# Case Study: A Nanobody Against the UPF0102 Protein H6739_17120

Target, UPF0102 protein H6739_17120 (bacterial; possibly one domain of the full protein): MPSARRRAAYRAGLDAEERVAEHLEAAGWRIIARRWRGGRGELDLIARDGSRLRFVEVKLRQPGDPVGLECVSGHKLRRLRSAAEAFLMGYDGPLREACLMVALVEPGPDGVAIHLLDDPD

Starting nanobody, with residues numbered sequentially along the chain: DVQLVESGGGSVQAGGSLRLSCAASGRTDSILFMAWFRQAPGKEREFVVAIRRSDGETSYADSVKGRFTISVDNAKDTVYLQMNSLKPEDTAVYYCAALVYHPRSNRMRLYWGLGTQVTVSS

The predicted pose of the binder on its target:
Amino acid sequence: MPSARRRAAYRAGLDAEERVAEHLEAAGWRIIARRWRGGRGELDLIARDGSRLRFVEVKLRQPGDPVGLECVSGHKLRRLRSAAEAFLMGYDGPLREACLMVALVEPGPDGVAIHLLDDPD
Amino acid sequence: DVQLVESGGGSVQAGGSLRLSCAASGRTDSILFMAWFRQAPGKEREFVVAIRRSDGETSYADSVKGRFTISVDNAKDTVYLQMNSLKPEDTAVYYCAALVYHPRSNRMRLYWGLGTQVTVSS
Repeated sequence: MPSARRRAAYRAGLDAEERVAEHLEAAGWRIIARRWRGGRGELDLIARDGSRLRFVEVKLRQPGDPVGLECVSGHKLRRLRSAAEAFLMGYDGPLREACLMVALVEPGPDGVAIHLLDDPD
Repeated sequence: DVQLVESGGGSVQAGGSLRLSCAASGRTDSILFMAWFRQAPGKEREFVVAIRRSDGETSYADSVKGRFTISVDNAKDTVYLQMNSLKPEDTAVYYCAALVYHPRSNRMRLYWGLGTQVTVSS
């Protein structure tokens, strides 16, 4: 049985995912999949805007920790890419480009702050 | 960028076979998978088959399973589509596509060939 601490961490991750989904939807993206599994990996969110896709990993940060791209290891990035490949091999919607990205969620007293990393657009 | 050149299209009687080729050139070392799509007159472009470059895993549309086989020659950056037991409903322009990963921007882009016509007569 998972401990109470492990269950609370799982719930916090689900809340963070929902806040990121809301953030993306407010920016005009449509969420087309959640917690999608394939290619020996899992994608937290998949969002679409026309012919563009975003494959989003949601990462919960503690307040005061340094911001940085080191929050995702090279091994994790390879697993995320493999899952994105698997999704795209079965995808027949419009596609010009897709992007892997990380959404950092920082909880605080007034809600959450969301920082999108590796979105050059 | 990646350039894709298809060949091998043509006309054949129902029940016959054709073999399509697609040669990739340019920055081919970042290709994640190669695929074939087709577009029949008056219809939307549809997925036919894909092959993942890293391990050779394939994905086929149900309408072509057991009749079509994709293979790859990684040394030549070329993918082949062997089409057997062809039916009039396989008549379409066949397009080669490649999904390319750009690690600096974390982007994946889909590149297309110009297409090759396949016509299957009854």

None of the nanobodies described here was made or tested in a laboratory; the structures, and the effects on binding, are all computed predictions.

## 1. L32->S

The first trial replaced L32, in CDR1 of the nanobody, with serine. After L32->S, the predicted affinity for the target was much higher, and the mutation was carried forward.

In the starting design, the L32 side chain lay against E85, an acidic residue on a helix of the target. Leucine can offer such a residue only nonpolar contact. The smaller S32 still touched E85 and also formed a hydrogen bond to it. A likely reason for the gain is this exchange of a greasy neighbor for a polar one beside a charged group. Other parts of the interface moved too: the binder's F47 came to rest on target M89 and made a backbone hydrogen bond to target D92, while the binder's R109 kept its salt bridge with target E97 but lost its packing there. The serine may therefore not account for the whole effect.

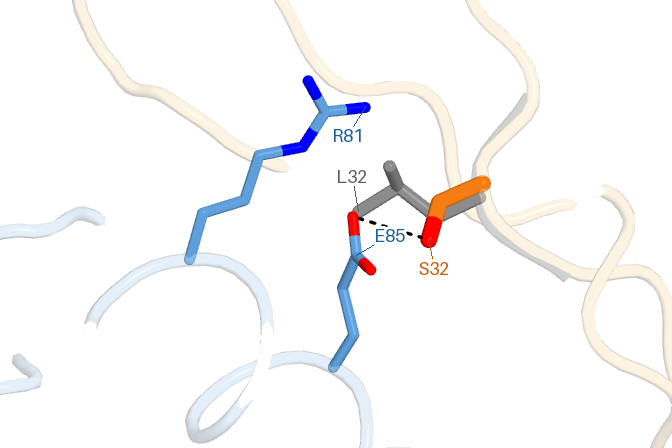
Close-up of L32->S with target residues R81 and E85; the old side chain is gray, the new one orange and the target's residues blue. Only one of the repeated predictions is pictured each time, with dashes for its possible hydrogen bonds; the description keeps to bonds found in a majority of the models.

## 2. M108->F

The next mutation, M108->F, fell in the middle of CDR3. Bottom line on M108->F: improved binding, according to the prediction, and F108 became part of the best design so far.

M108 had sat in a largely nonpolar part of the target, against F55, A84, A98 and L100, with a backbone hydrogen bond to A98. F108 kept that hydrogen bond and the contacts with A84, A98 and L100. It gave up F55 but reached E85 and L88 on the helix. The inferred advantage is the larger, aromatic side chain, which suits a nonpolar surface of this kind. The improvement came even though the binder's F47 lost the contacts with M89 and D92 that it had gained in the previous trial.

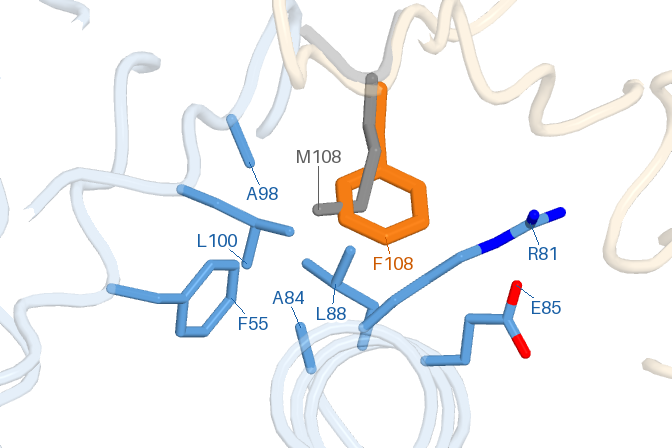
Close-up of M108->F with target residues F55, R81, A84, E85, L88, A98 and L100.

## 3. L110->A

L110, near the end of CDR3, was mutated to alanine. Outcome of L110->A: the change was predicted to stabilize the complex with the target, and it was kept.

Before the mutation, residue 110 was held to the target by a backbone hydrogen bond with R96, and its leucine side chain made no notable contact. A110 preserved the hydrogen bond and settled against L95 and R96. The binder's F47 also recovered its backbone hydrogen bond to target D92. It may be that a small side chain lets this stretch of CDR3 lie closer to the target loop, where a bulkier one does not fit as well.

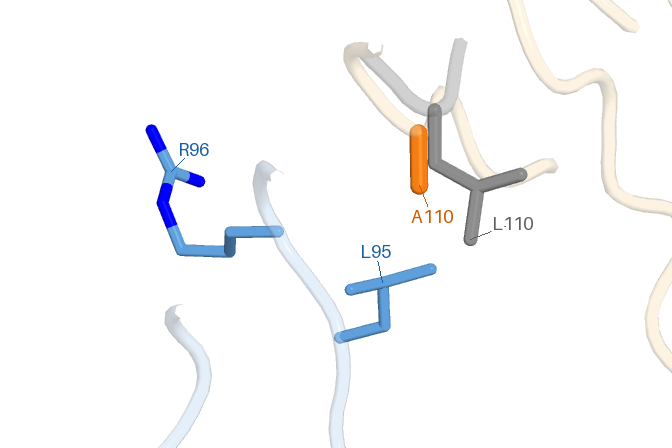
Close-up of L110->A with target residues L95 and R96.

## 4. R52->Y

This trial turned to CDR2, changing R52 to tyrosine. After R52->Y, the predicted affinity for the target was much lower, so arginine stayed in the best design so far.

R52 had packed on M89 of the target. Y52 packed on M89 as well and added E85, while the binder's F108 gained contact with F55. By contacts alone the mutant looks no poorer, so they do not explain so large a loss. One tentative inference is that the positive charge of arginine matters near the acidic E85, even though no salt bridge between the two was modelled at this stage.

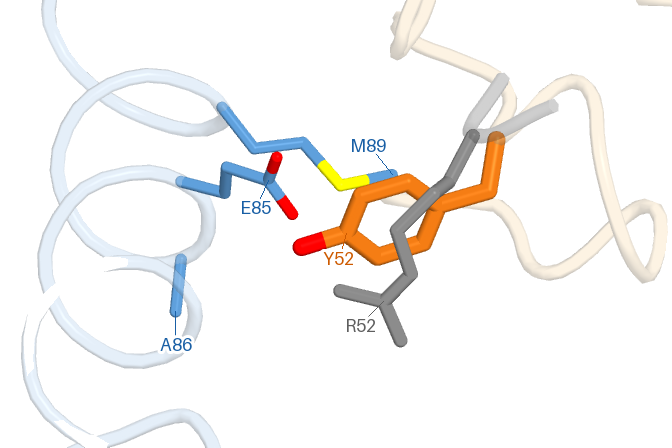
Close-up of R52->Y with target residues E85, A86 and M89.

## 5. E57->G

E57, also in CDR2, was replaced by glycine. Bottom line on E57->G: binding essentially unaffected in the prediction, and the best design so far was left as it was.

The glutamate had only grazed target M89, and the glycine did the same. A side chain that does so little at the interface has little to lose, which probably explains why removing both its bulk and its negative charge made no clear difference.

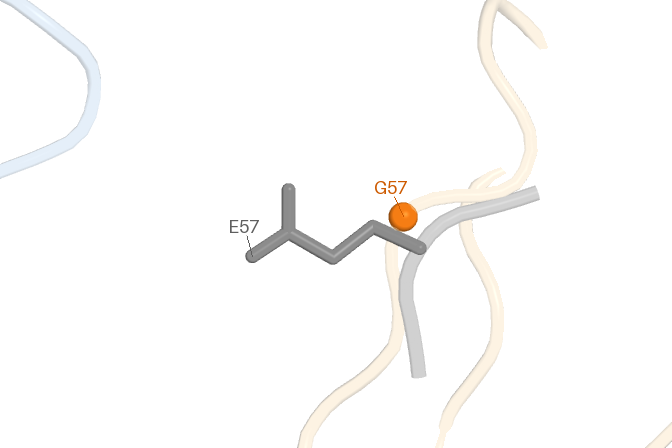
Close-up of E57->G, with no target residue close enough to be drawn.

## 6. F33->H + R52->G + Y101->N + N106->M

Four mutations were made together: F33->H in CDR1, R52->G in CDR2, and Y101->N and N106->M in CDR3. The combination was predicted to destabilize the complex with the target severely, and none of it was retained.

F33 had packed on target L88 and M89; H33 touched E85 and M89 instead. G52 merely brushed M89, where R52 had packed. Y101 had lain against R81 and L100, and N101 exchanged those contacts for hydrogen bonds to R81 and E85. M106 kept the backbone hydrogen bond with L100 and spread over L69, L77, L100 and D119 of the target. Elsewhere, the binder's S32 lost its hydrogen bond to E85, and F47 lost its own to D92.

The new contacts at 101 and 106 evidently did not compensate. The loss of nonpolar and aromatic contact at 33 and 101, and of the arginine at 52, may all have contributed, but the trial cannot separate them.

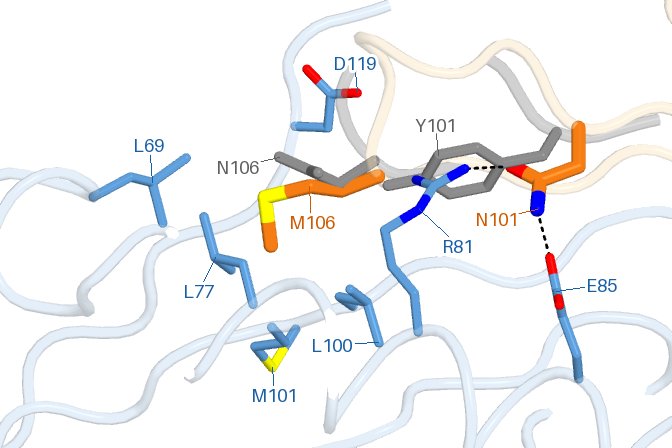
Close-up of N106->M and Y101->N with target residues L69, L77, R81, E85, L100, M101 and D119.

## 7. S59->T

S59, at the far end of CDR2, was changed to threonine. After S59->T, the predicted affinity for the target was about the same, and serine was kept.

Both side chains made only marginal contact with target M89. The binder's F47 gained some packing on G90, with no visible benefit. The two residues differ by one methyl group, and both carry a hydroxyl, so a small effect is unsurprising.

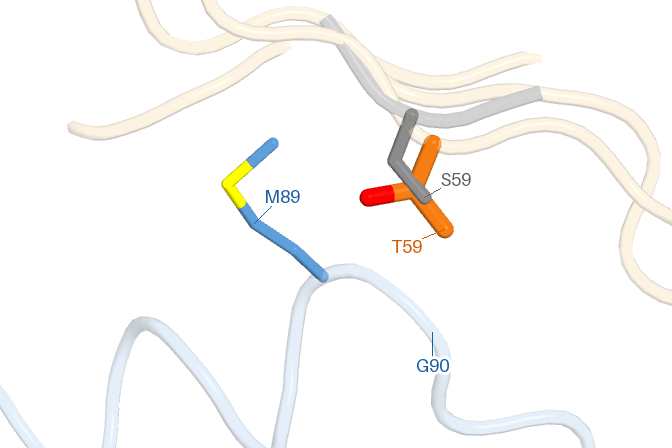
Close-up of S59->T with target residues M89 and G90.

## 8. R109->K

R109, in CDR3, was mutated to lysine. Bottom line on R109->K: binding was predicted to be practically unchanged, and the arginine remained.

R109 had formed a salt bridge with target E97 but also stood close to R96, which carries the same charge. K109 barely reached either residue. Losing an attraction and a repulsion together may have cancelled out, which would explain why a broken salt bridge cost so little.

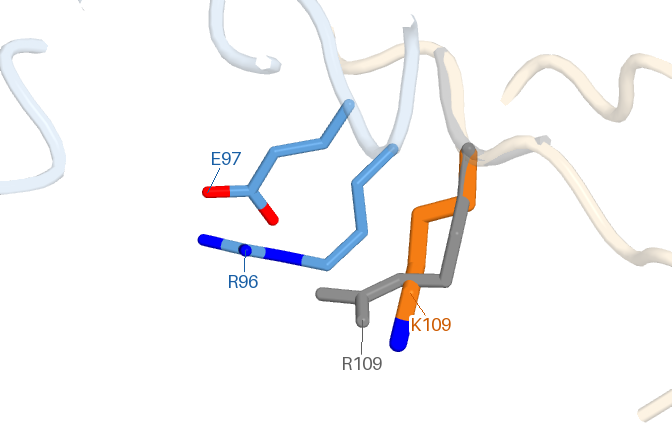
Close-up of R109->K with target residues R96 and E97.

## 9. E57->G + L99->V + Y101->F + R109->D

This trial joined E57->G in CDR2 to three CDR3 mutations, L99->V, Y101->F and R109->D. Outcome of the four together: they were predicted to stabilize the complex with the target, and all four were carried forward.

G57 again only grazed M89. V99 made slight contact with L88 and L95, where L99 had packed on L88. F101 kept its packing on R81 but not on L100. D109 touched R96 and E97 only lightly, in place of the arginine's salt bridge with E97. The binder's F108 also lost its contact with L100.

The clearest gain lay at a residue that was not mutated: the binder's R52 now packed on E85 and formed a salt bridge with it. This pairing of opposite charges may underlie part of the improvement. E57->G had made no clear difference alone; the other three were not isolated, so the credit belongs to the set.

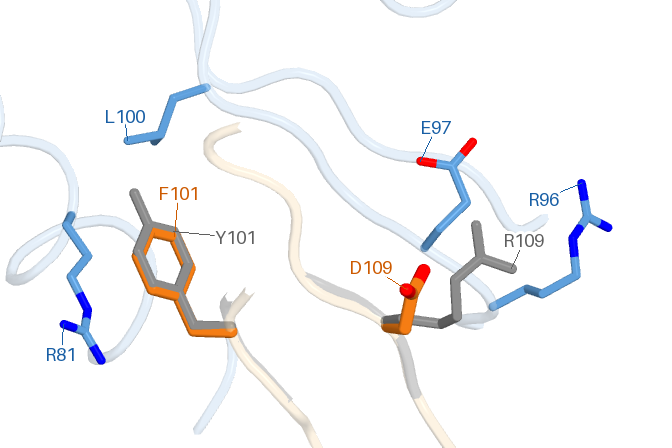
Close-up of Y101->F and R109->D with target residues R81, R96, E97 and L100.

## 10. I51->F + G57->T + F101->L + F108->L

Two CDR2 mutations, I51->F and G57->T, were combined with two in CDR3, F101->L and F108->L. After these changes, the predicted affinity for the target was much lower, and the best design so far stood.

I51 and G57 had been near-bystanders beside M89. F101 had packed on R81, and F108 on A84, E85, L88 and A98, with its backbone hydrogen bond to A98. For the mutant, the model could not place the nanobody reliably on the target, so there are no new contacts to compare. Two aromatic side chains were lost at once, which may have mattered, but no single mutation can be blamed.

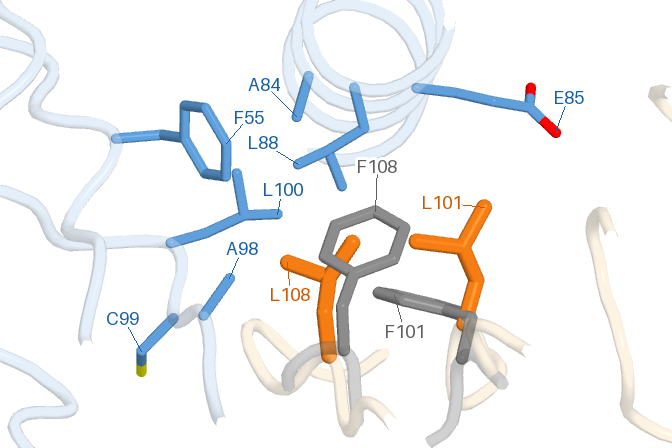
Close-up of F108->L and F101->L with target residues F55, A84, E85, L88, A98, C99 and L100.

## 11. S32->N + F33->K + I51->Q + R52->I

Here the mutations were S32->N and F33->K in CDR1, with I51->Q and R52->I in CDR2. Bottom line on the four: much poorer binding in the prediction, and all were set aside.

S32 had been hydrogen-bonded to E85, F33 packed on L88 and M89, and R52 salt-bridged to E85, while I51 barely met M89. Again the model gave no dependable placement for the mutant. The set put a charge where an aromatic ring had met nonpolar residues, and a nonpolar side chain where a charge had met its opposite. Both exchanges are plausible causes, though neither was tested alone.

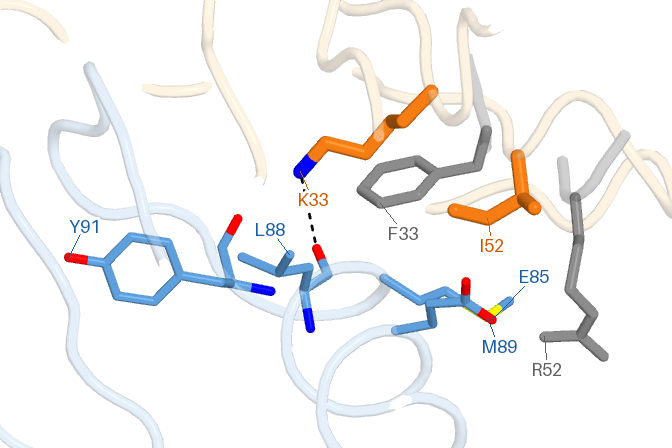
Close-up of F33->K and R52->I with target residues E85, L88, M89 and Y91.

## 12. F108->Y

F108 was mutated to tyrosine, which adds a hydroxyl to the same ring. Outcome of F108->Y: the complex with the target was predicted to be about as stable as before, and phenylalanine was kept.

Y108 still packed on A84, L88 and A98 and kept the backbone hydrogen bond with A98. It exchanged E85 for F55 and formed a hydrogen bond to the backbone of R81. The binder's P103, through its backbone, and N106 also gained hydrogen bonds to R81. These additions brought no clear advantage. Perhaps the shared aromatic ring does most of the work here.

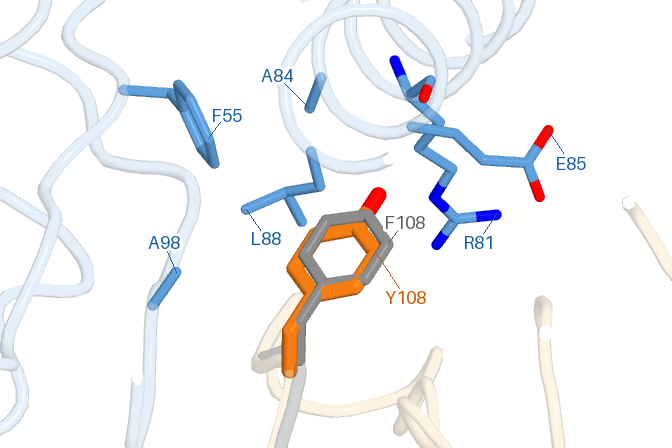
Close-up of F108->Y with target residues F55, R81, A84, E85, L88 and A98.

## 13. S105->N

S105, in CDR3, was changed to asparagine. After S105->N, the predicted affinity for the target was about the same, and serine stayed.

S105 had made only faint contact with target C99, and N105 made none that was steady. With so little interaction to begin with, a neutral result is reasonable.

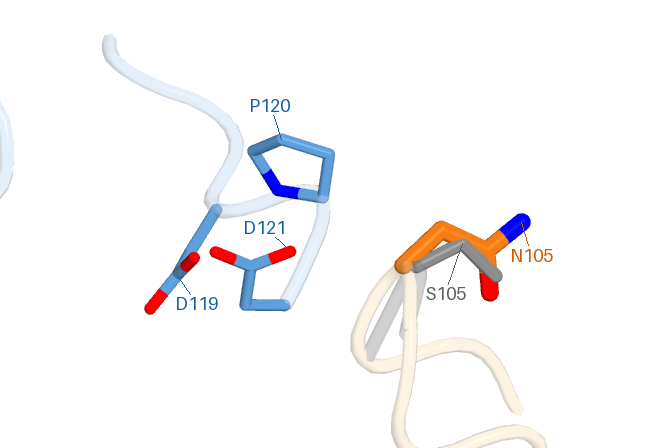
Close-up of S105->N with target residues D119, P120 and D121.

## 14. G57->D

The glycine now at position 57 in CDR2 was replaced by aspartate. Bottom line on G57->D: binding was predicted to be much as before, and G57 was retained.

Both residues just grazed M89. Even a negative charge had no clear effect, probably because the position lies at the margin of the interface.

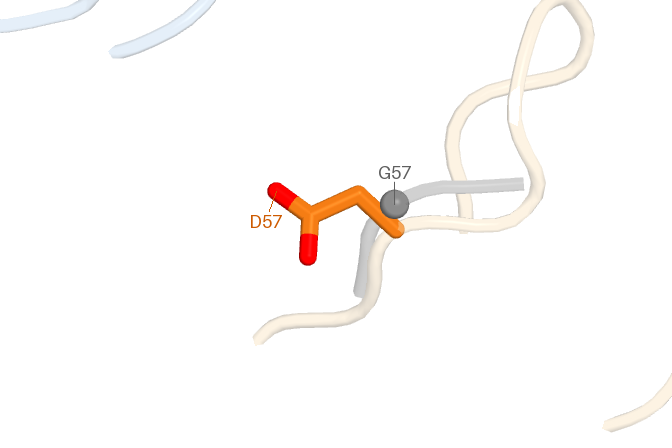
Close-up of G57->D, with no target residue close enough to be drawn.

## 15. S59->N

Finally, S59 in CDR2 was mutated to asparagine. Outcome of S59->N: the predicted stability of the complex with the target was about the same, and the mutation was not adopted.

In the best design so far, S59 formed a hydrogen bond to the backbone of target M89. N59 formed one too, so one polar side chain appears to have stood in for the other.

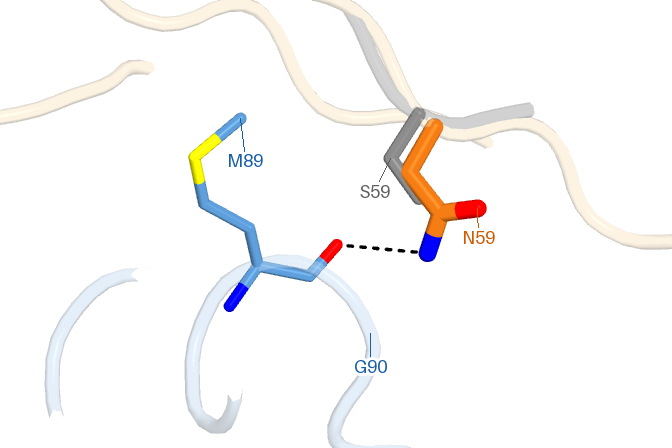
Close-up of S59->N with target residues M89 and G90.

## The Final Design

The overall best is the design from trial 9. It differs from the start by L32->S, E57->G, L99->V, Y101->F, M108->F, R109->D and L110->A, and its predicted binding is much stronger than that of the starting nanobody.

Final nanobody: DVQLVESGGGSVQAGGSLRLSCAASGRTDSISFMAWFRQAPGKEREFVVAIRRSDGGTSYADSVKGRFTISVDNAKDTVYLQMNSLKPEDTAVYYCAAVVFHPRSNRFDAYWGLGTQVTVSS

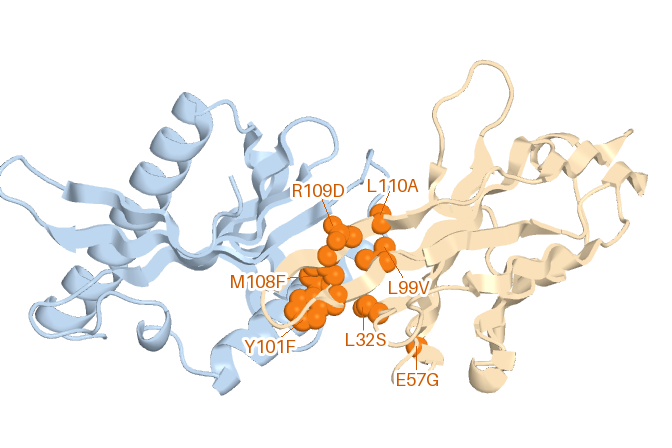
The whole final complex, with the target pale blue, the binder pale orange and the side chains that differ from the start shown as orange spheres.

## What This Target Wants from a Binder

The predictions favor a binder that joins nonpolar contact to a few well-placed polar ones. At the center of CDR3, position 108 favors an aromatic side chain against A84, L88 and A98 of the target: phenylalanine improved on methionine, and tyrosine matched it. Position 110 favors a small residue, alanine over leucine, beside L95 and R96.

Around the target's E85, the predictions favor a small polar residue at 32 and arginine at 52. Every design that replaced R52 fared much worse, though only tyrosine was tried there alone. F33, against L88 and M89, and F101, against R81, look worth keeping as aromatics, but the evidence comes from combined mutations. In the final model F47 and A50 also pack on M89, and N106 pairs its backbone with that of L100; F47 and A50 were never varied, and N106 only within a losing set.

Positions 57, 59 and 105 tolerated the single changes tried, so they offer freedom more than affinity. At 109, lysine did as well as arginine, and aspartate appeared in a winning set, so a salt bridge to E97 does not seem essential. What the predictions advise against is removing the arginine at 52, or changing several central contact residues at once.